Biochemist: A proline ends the chain of our target, a CheW-like domain-containing protein from Nitrosococcus, and an antibody Fv closes around it.

Target sequence: MSPDSIAMTSLRRLIGYQVQHQGIPCQIVEVLEEGPVLVLQEIACNRVIQPDQFGKARRWVPQILEIRVRGSSGQLTPGFLDLGVVQFLLP

Starting Fv: VH: EVQLVQSGAEVKKPGESLNISCKASGYSFAFFLIAWVRQLPGKGLEWMGIILPQNSDTRYSPSFQGQVTISADKSISTAYLQWRSLKASDSAVYYCARFDILYGAFDLWGRGTLVTVSS VL: QSVLTQPPSVSGAPGQRVTISCAGSSSNIGGDYGVYWYQQLPGTAPKLLIYGNDDRPSGVPDRFSGSKSGTSASLAITGLQAEDEADYYCQSIDQSDGPRLVFGTGTKVTVL

Predicted structure:
Amino acid sequence: MSPDSIAMTSLRRLIGYQVQHQGIPCQIVEVLEEGPVLVLQEIACNRVIQPDQFGKARRWVPQILEIRVRGSSGQLTPGFLDLGVVQFLLP
Amino acid sequence: EVQLVQSGAEVKKPGESLNISCKASGYSFAFFLIAWVRQLPGKGLEWMGIILPQNSDTRYSPSFQGQVTISADKSISTAYLQWRSLKASDSAVYYCARFDILYGAFDLWGRGTLVTVSS
Amino acid sequence: QSVLTQPPSVSGAPGQRVTISCAGSSSNIGGDYGVYWYQQLPGTAPKLLIYGNDDRPSGVPDRFSGSKSGTSASLAITGLQAEDEADYYCQSIDQSDGPRLVFGTGTKVTVL
């Protein structure tokens, strides 16, 4: 049995796409089979790394976000739909 | 009960318009894809197009692009297939079906709407 | 090619095994998307029988099995019963000019 490999193939085509999540630009970086779940990483742009009071650089670390694709009843979730990528999966 | 209930059979003349419906119940209509599939008399299945009712994103099979309009009204959980001007060659059974985009399958079907177009 | 080829008919006696082939190409069955099967009993809507090449939805007896090899797929029915008399369609996605749903030509199974 491998229906997840077919579904995963379709979702993996989205890896690399840049999307908006609550107004924040993100990139889809991975797909987790359980769920399935899209893993988003915030895109670091226009951010300035500033030293702390001891001169040490503060590193901005991109936030990792998980968006479930499918809800408990099999529906596509609002979080997934709000990414605006369904059109790339439509046959 | 999870089901798709289609509007009744239609007898029409060439050139007339038609709107047939597919009402969903028992599930979250807006968040599942709905497709239309044609079956000409004595022939196999042909997919026509698909819609996501939540935002009305729609894709048509190239054979049907410009031939029909697919739409949905999520407030009444209903999908539609519409013709501006029917042809005799449009005589067929039309099925609505729920499409699971992740599995790539039609997992729930309506009973079909027979459309007969004759002069 | 925009259609999957199936034999027009197959037949068997009750209790026998029958197989239905579904011939495609590298742009559809030979690609990344799965193969699905539908049963259409006389006068009724199709019903999903097999998804993802070889998985059965709840309620489908285990005497129905699917497989895929290369550019072809197969549905097997073992222990053939009178109620299996129906039309059977395979389905996949063809990617030759963007992803598109394609159905097989259909196979009528006759129980002798």

Structural biologist: That is Pro91. Numbering is sequential along each chain, and residues without a VH or VL label belong to the target. Every structure, and every gain or loss of binding, is computed rather than measured. Each trial is compared with the running best.

Biochemist: What is predicted for binding with VH F32L?

Structural biologist: Decline, and a large one. VH Phe32 in CDR-H1 lies against Gly74 and Gln75, while the leucine variant has no reliable placement. A flat ring probably suits this stretch of exposed backbone.

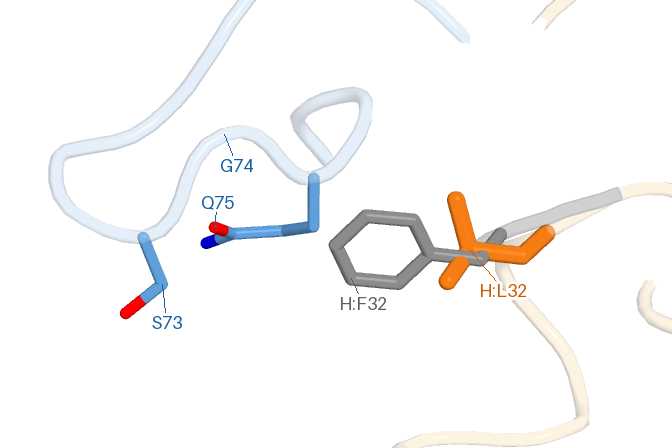
VH F32L beside Ser73, Gly74 and Gln75, with the old side chain gray, the new one orange and target residues blue. Each close-up shows one of several predicted models, with close polar atoms joined by dashes; the description keeps to bonds found in a majority of the models.

Biochemist: Is VH R59L expected to keep, gain or lose binding?

Structural biologist: Likely to lose it. VH Arg59 in CDR-H2 hydrogen-bonds to the backbone of Gln87, Leu90 and Pro91 and rests on Leu90. Leucine's side chain cannot donate those bonds, which may be why the pose becomes uncertain.

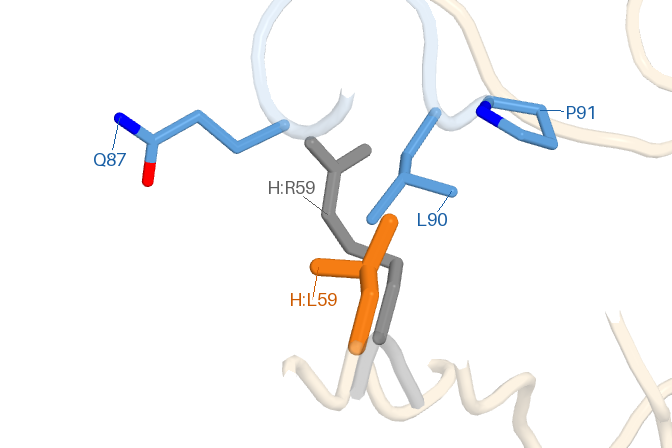
VH R59L with Gln87, Leu90 and Pro91.

Biochemist: True or false: VH F99I with VL Y33I would cost binding.

Structural biologist: True, with a large predicted loss. VH Phe99 in CDR-H3 presses on Pro91, and VL Tyr33 in CDR-L1 grazes Ser10 and Arg13. The variant docks unconvincingly. Rings stack well on proline, but either replacement could be responsible.

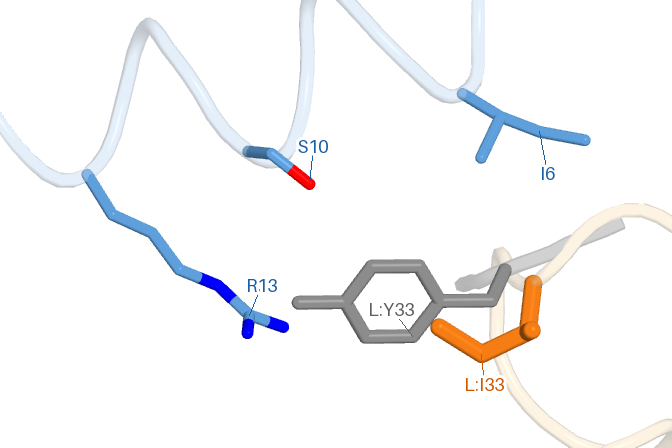
VL Y33I with Ile6, Ser10 and Arg13.

Biochemist: A verdict on the forecast on VH L52G?

Structural biologist: Decline. VH Leu52 in CDR-H2 covers Leu81 and Val86, and glycine presumably leaves that hydrophobic patch bare. A new backbone hydrogen bond between VH Leu102 and Ala7 does not compensate.

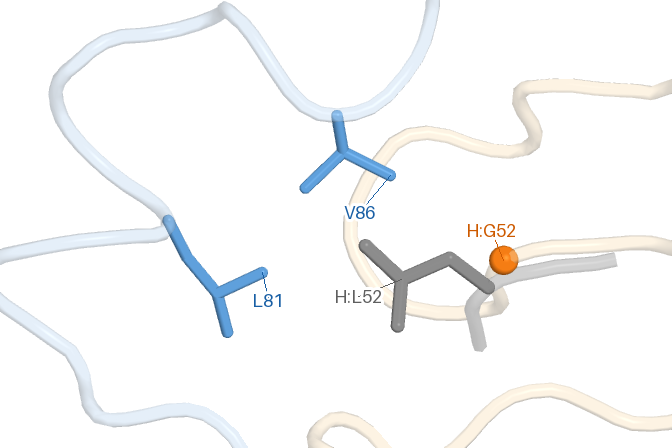
VH L52G with Leu81 and Val86.

Biochemist: Should VH Y103D keep, gain or lose binding?

Structural biologist: Likely to gain, so it becomes the running best. VH Tyr103 in CDR-H3 leaned on Pro3 and Arg70. Aspartate instead forms a salt bridge with Arg70, which already pairs with VH Asp100, and the backbone bond from VH Leu102 to Ala7 appears. Charge pairing seems worth more here than the ring.

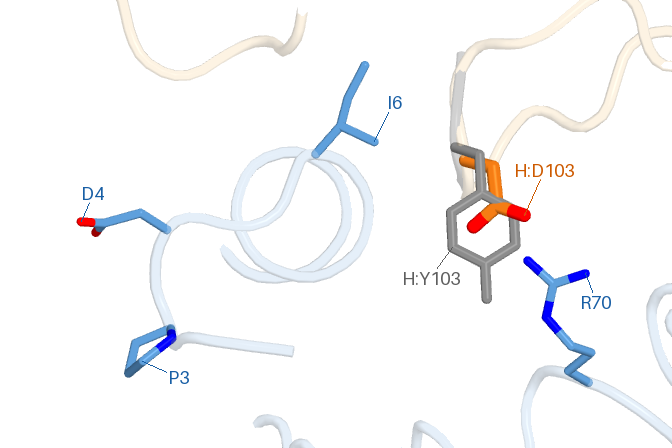
VH Y103D with Pro3, Asp4, Ile6 and Arg70.

Biochemist: True or false: VH F32I with VH L102V would weaken binding.

Structural biologist: True, a loss is predicted. VH Ile32 keeps Gln75 but misses Gly74. In CDR-H3, the shorter VH Val102 retains Ala7 and Arg70 and meets Pro36, but gives up Leu11, Val69 and Leu76. Packing on Pro78 and Leu90 also thins. That probably outweighs new VL hydrogen bonds to Ser10 and Arg13.

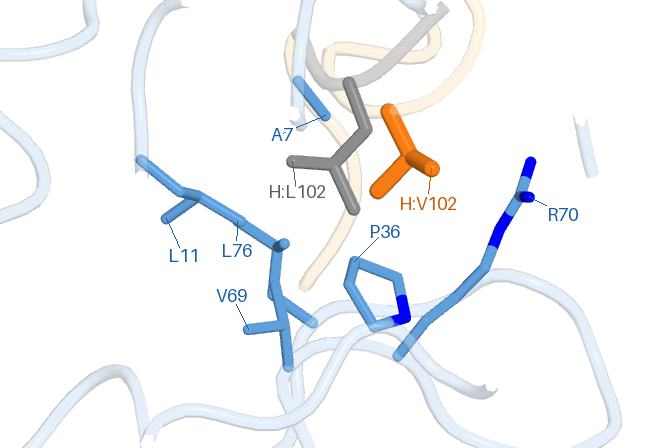
VH L102V with Ala7, Leu11, Pro36, Val69, Arg70 and Leu76.

Biochemist: Your prediction for VH G104L with VL Y33R?

Structural biologist: Improvement, and both carry forward. In CDR-H3, VH Leu104 reaches Ile6, where glycine made no lasting contact. VL Arg33 trades tyrosine's hydrogen bond to Arg13 for packing against it, despite their like charges, while VL Asp32 gains a salt bridge to Arg13. Some contact with Leu90 and Val69 goes. The added hydrophobic cover is a plausible cause, but neither replacement is isolated.

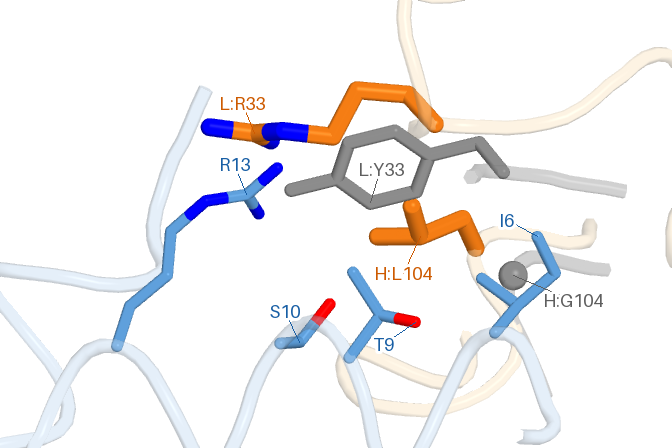
VL Y33R and VH G104L with Ile6, Thr9, Ser10 and Arg13.

Biochemist: Is VL G52A likely to keep, gain or lose binding?

Structural biologist: Likely to keep it. Alanine in CDR-L2 turns a glancing touch on Ile6 into packing, apparently too little to matter. The running best stands.

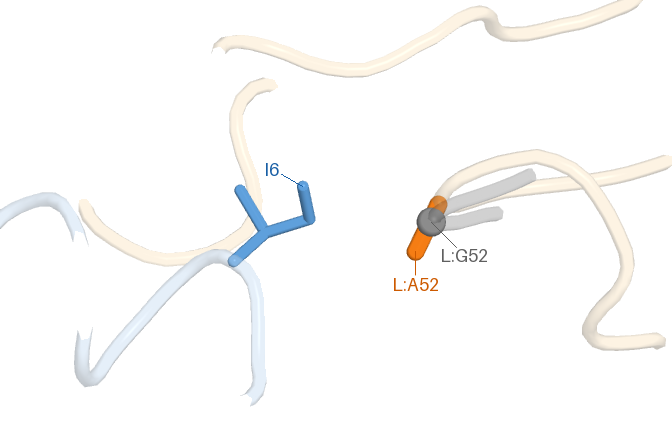
VL G52A with Ile6.

Biochemist: True or false: VH L33D with VL D32I would cost binding.

Structural biologist: True, the computed loss is large, and no dependable pose emerges. The pair puts a charge in CDR-H1 where VH Leu33 skims Leu76 and Leu90, and removes VL Asp32, which touches Thr9 and pairs with Arg13. Either mismatch could hurt.

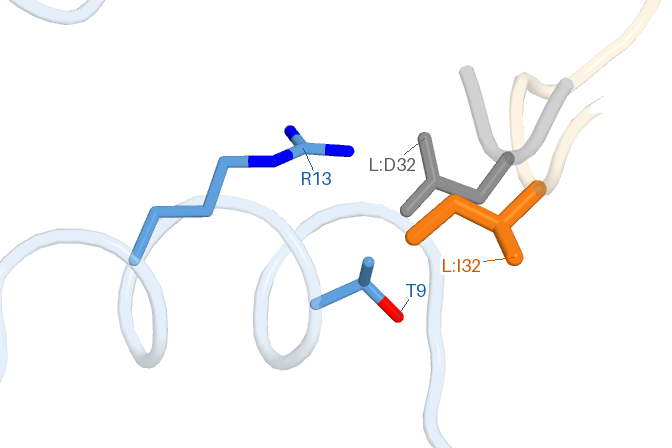
VL D32I, overlaid on the earlier design's pose, with Thr9 and Arg13.

Biochemist: What do you expect from VH I101E with VH L102R?

Structural biologist: Decline, a steep one, with no trustworthy placement. VH Ile101 sits against Leu76, Leu89 and Leu90, and VH Leu102 against Ala7, Leu11 and Arg70. Burying charges on this largely hydrophobic surface is probably costly.

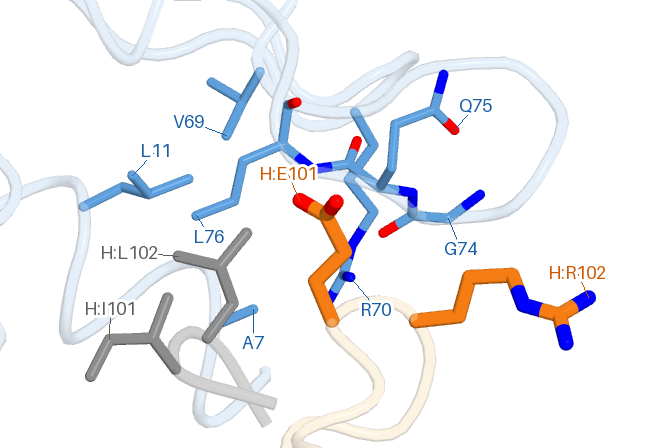
VH L102R and VH I101E, overlaid on the earlier design's pose, with Ala7, Leu11, Val69, Arg70, Gly74, Gln75 and Leu76.

Biochemist: Would VH F31Y keep, gain or lose binding?

Structural biologist: Likely to keep it. Either ring in CDR-H1 contacts Gln75, Pro78 and Leu81, and the backbone hydrogen bond to Leu76 persists. The hydroxyl adds no evident contact, and phenylalanine stays.

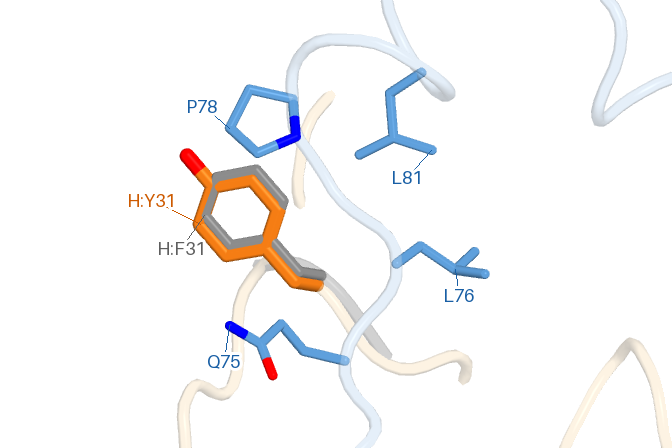
VH F31Y with Gln75, Leu76, Pro78 and Leu81.

Biochemist: True or false: VL D32H with VL R33K would reduce binding.

Structural biologist: True, binding is predicted to fall. Neither new residue holds on to the target, so their contacts with Thr9 and Arg13 vanish, salt bridge included. Keeping a positive charge at VL 33 is apparently not enough.

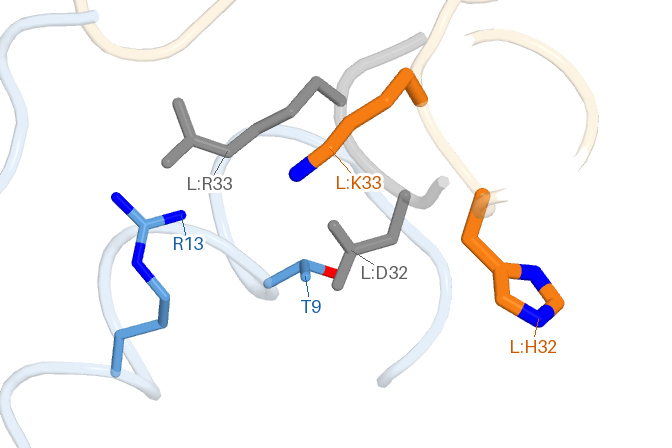
VL D32H and VL R33K with Thr9 and Arg13.

Biochemist: A verdict on the predicted effect of VL R100Q?

Structural biologist: None. Arginine and glutamine at this CDR-L3 position both merely brush Pro91, so the charge seems dispensable. The running best is unchanged.

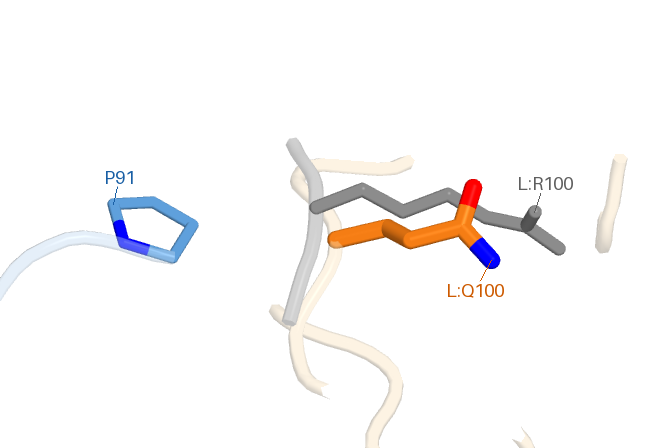
VL R100Q with Pro91.

Biochemist: Keep, gain or lose for VH F32S with VL R33Y?

Structural biologist: Likely to lose binding. VH Ser32 hydrogen-bonds to Gln75 but abandons the ring's packing, and the restored VL Tyr33 hardly reaches Arg13. VH Phe31 loses Gln75 and its bond to Leu76, and VH Gln54 leaves Leu81, although VH Leu33 regains Leu90. This suggests a loosened CDR-H1, without separating the replacements.

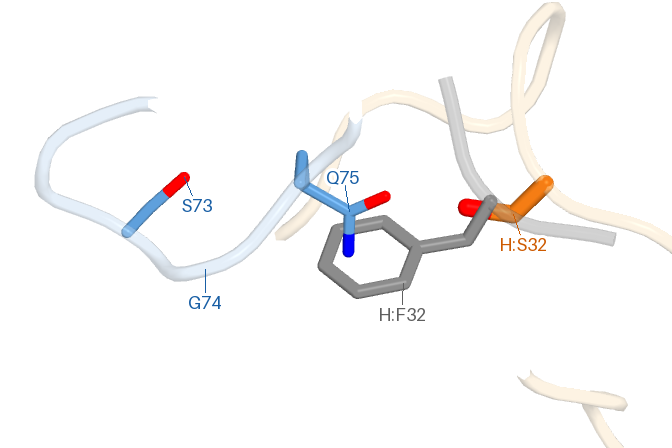
VH F32S with Ser73, Gly74 and Gln75.

Biochemist: True or false: VH I50V with VH Q54Y would cost binding.

Structural biologist: False; it is predicted to gain, and both CDR-H2 replacements join the running best. VH Val50, like isoleucine, only skirts Leu90 and Pro91. VH Tyr54 keeps glutamine's contact with Leu81 and adds a hydrogen bond to Asp82, while VH Leu52 gains packing on Leu81. A ring with a polar tip suits a leucine beside an acid, though tyrosine is not tested alone.

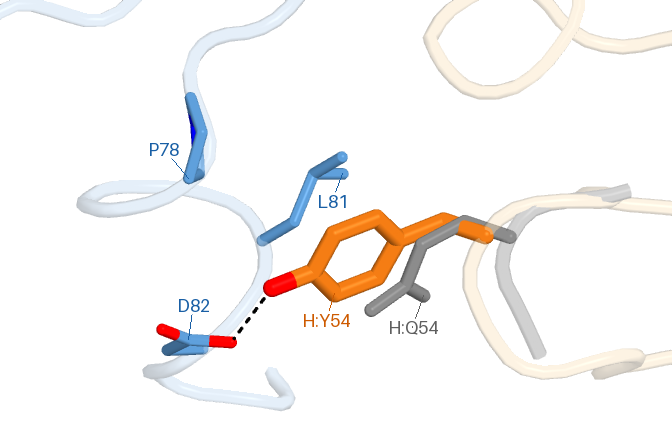
VH Q54Y with Pro78, Leu81 and Asp82.

Biochemist: The expected effect of VH I101V with VL R100T?

Structural biologist: None, and neither is retained. VH Val101 loses Leu76 but still holds Leu89 and Leu90, which seems sufficient. VL Thr100 stays at the fringe of Pro91.

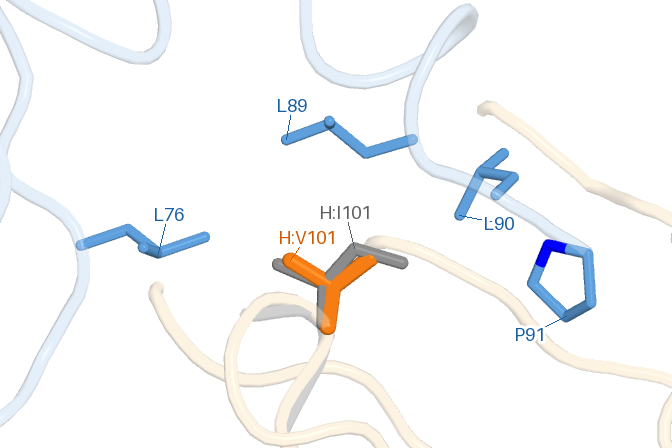
VH I101V with Leu76, Leu89, Leu90 and Pro91.

Biochemist: Does VH F31Y with VL G31T stand to keep, gain or lose binding?

Structural biologist: Likely to keep it, leaving the running best in place. Tyrosine again reproduces phenylalanine's contacts, and neither residue at VL 31 in CDR-L1 steadily engages the target. VH Leu102 picks up Leu76 without apparent benefit.

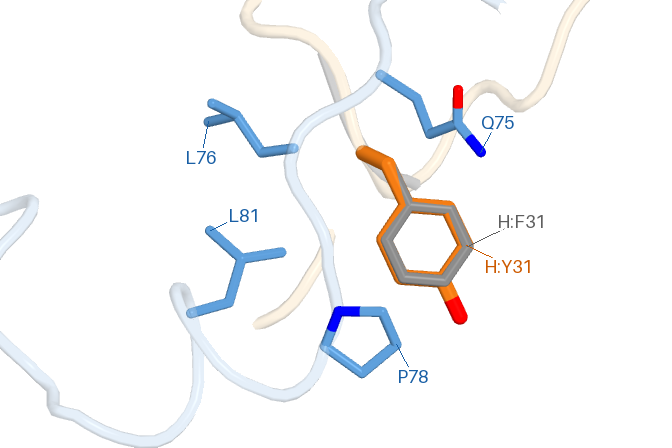
VH F31Y with Gln75, Leu76, Pro78 and Leu81.

Biochemist: True or false: VH L52F would cost binding.

Structural biologist: True, a loss is predicted. Phenylalanine still covers Leu81 and Val86, and VH Leu33 gains Leu90, but VH Phe31 loses Pro78 and its backbone bond to Leu76. The bulkier ring may displace CDR-H1.

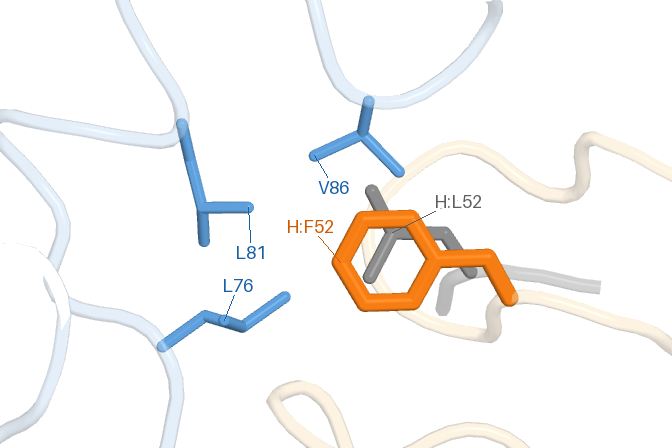
VH L52F with Leu76, Leu81 and Val86.

Biochemist: Which design is best overall?

Structural biologist: The one carrying VH I50V, Q54Y, Y103D and G104L with VL Y33R. Its modelled interface is confident, and it is predicted to bind far better than the starting Fv.

Final Fv: VH: EVQLVQSGAEVKKPGESLNISCKASGYSFAFFLIAWVRQLPGKGLEWMGVILPYNSDTRYSPSFQGQVTISADKSISTAYLQWRSLKASDSAVYYCARFDILDLAFDLWGRGTLVTVSS VL: QSVLTQPPSVSGAPGQRVTISCAGSSSNIGGDRGVYWYQQLPGTAPKLLIYGNDDRPSGVPDRFSGSKSGTSASLAITGLQAEDEADYYCQSIDQSDGPRLVFGTGTKVTVL

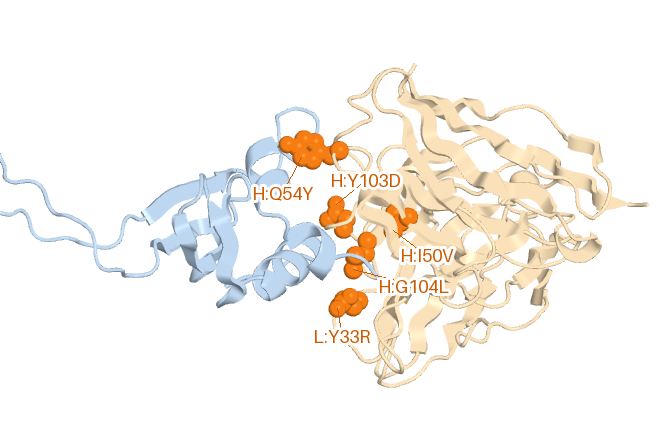
The final complex, with the target pale blue, the binder pale orange and side chains that differ from the start as orange spheres.

Biochemist: So what does this target want from a binder?

Structural biologist: The predictions favor hydrophobic cover with well-placed polar partners. That means aromatic rings at VH 31 and 32 along the target's Gly74 to Leu81 stretch, and a mid-sized leucine at VH 52 over Leu81 and Val86. Aliphatic side chains at VH 101, 102 and 104 cover Leu89, Leu90, Leu11 and Ile6. Pro91 is enclosed by VH Trp47, VL Pro99 and VL Leu101.

For polar partners, they favor acids at VH 100 and 103 facing Arg70, arginine at VH 59 for the target's terminal backbone, and probably tyrosine at VH 54 for Asp82. VL Asp32 and VL Arg33 seem worth keeping together near Thr9 and Arg13, while VL 31 and VL 100 look tolerant.

They argue against removing the ring at VH 32, swapping VH Leu52 for something much smaller or bulkier, losing the hydrogen bonds of VH Arg59, and putting charges against the target's leucines.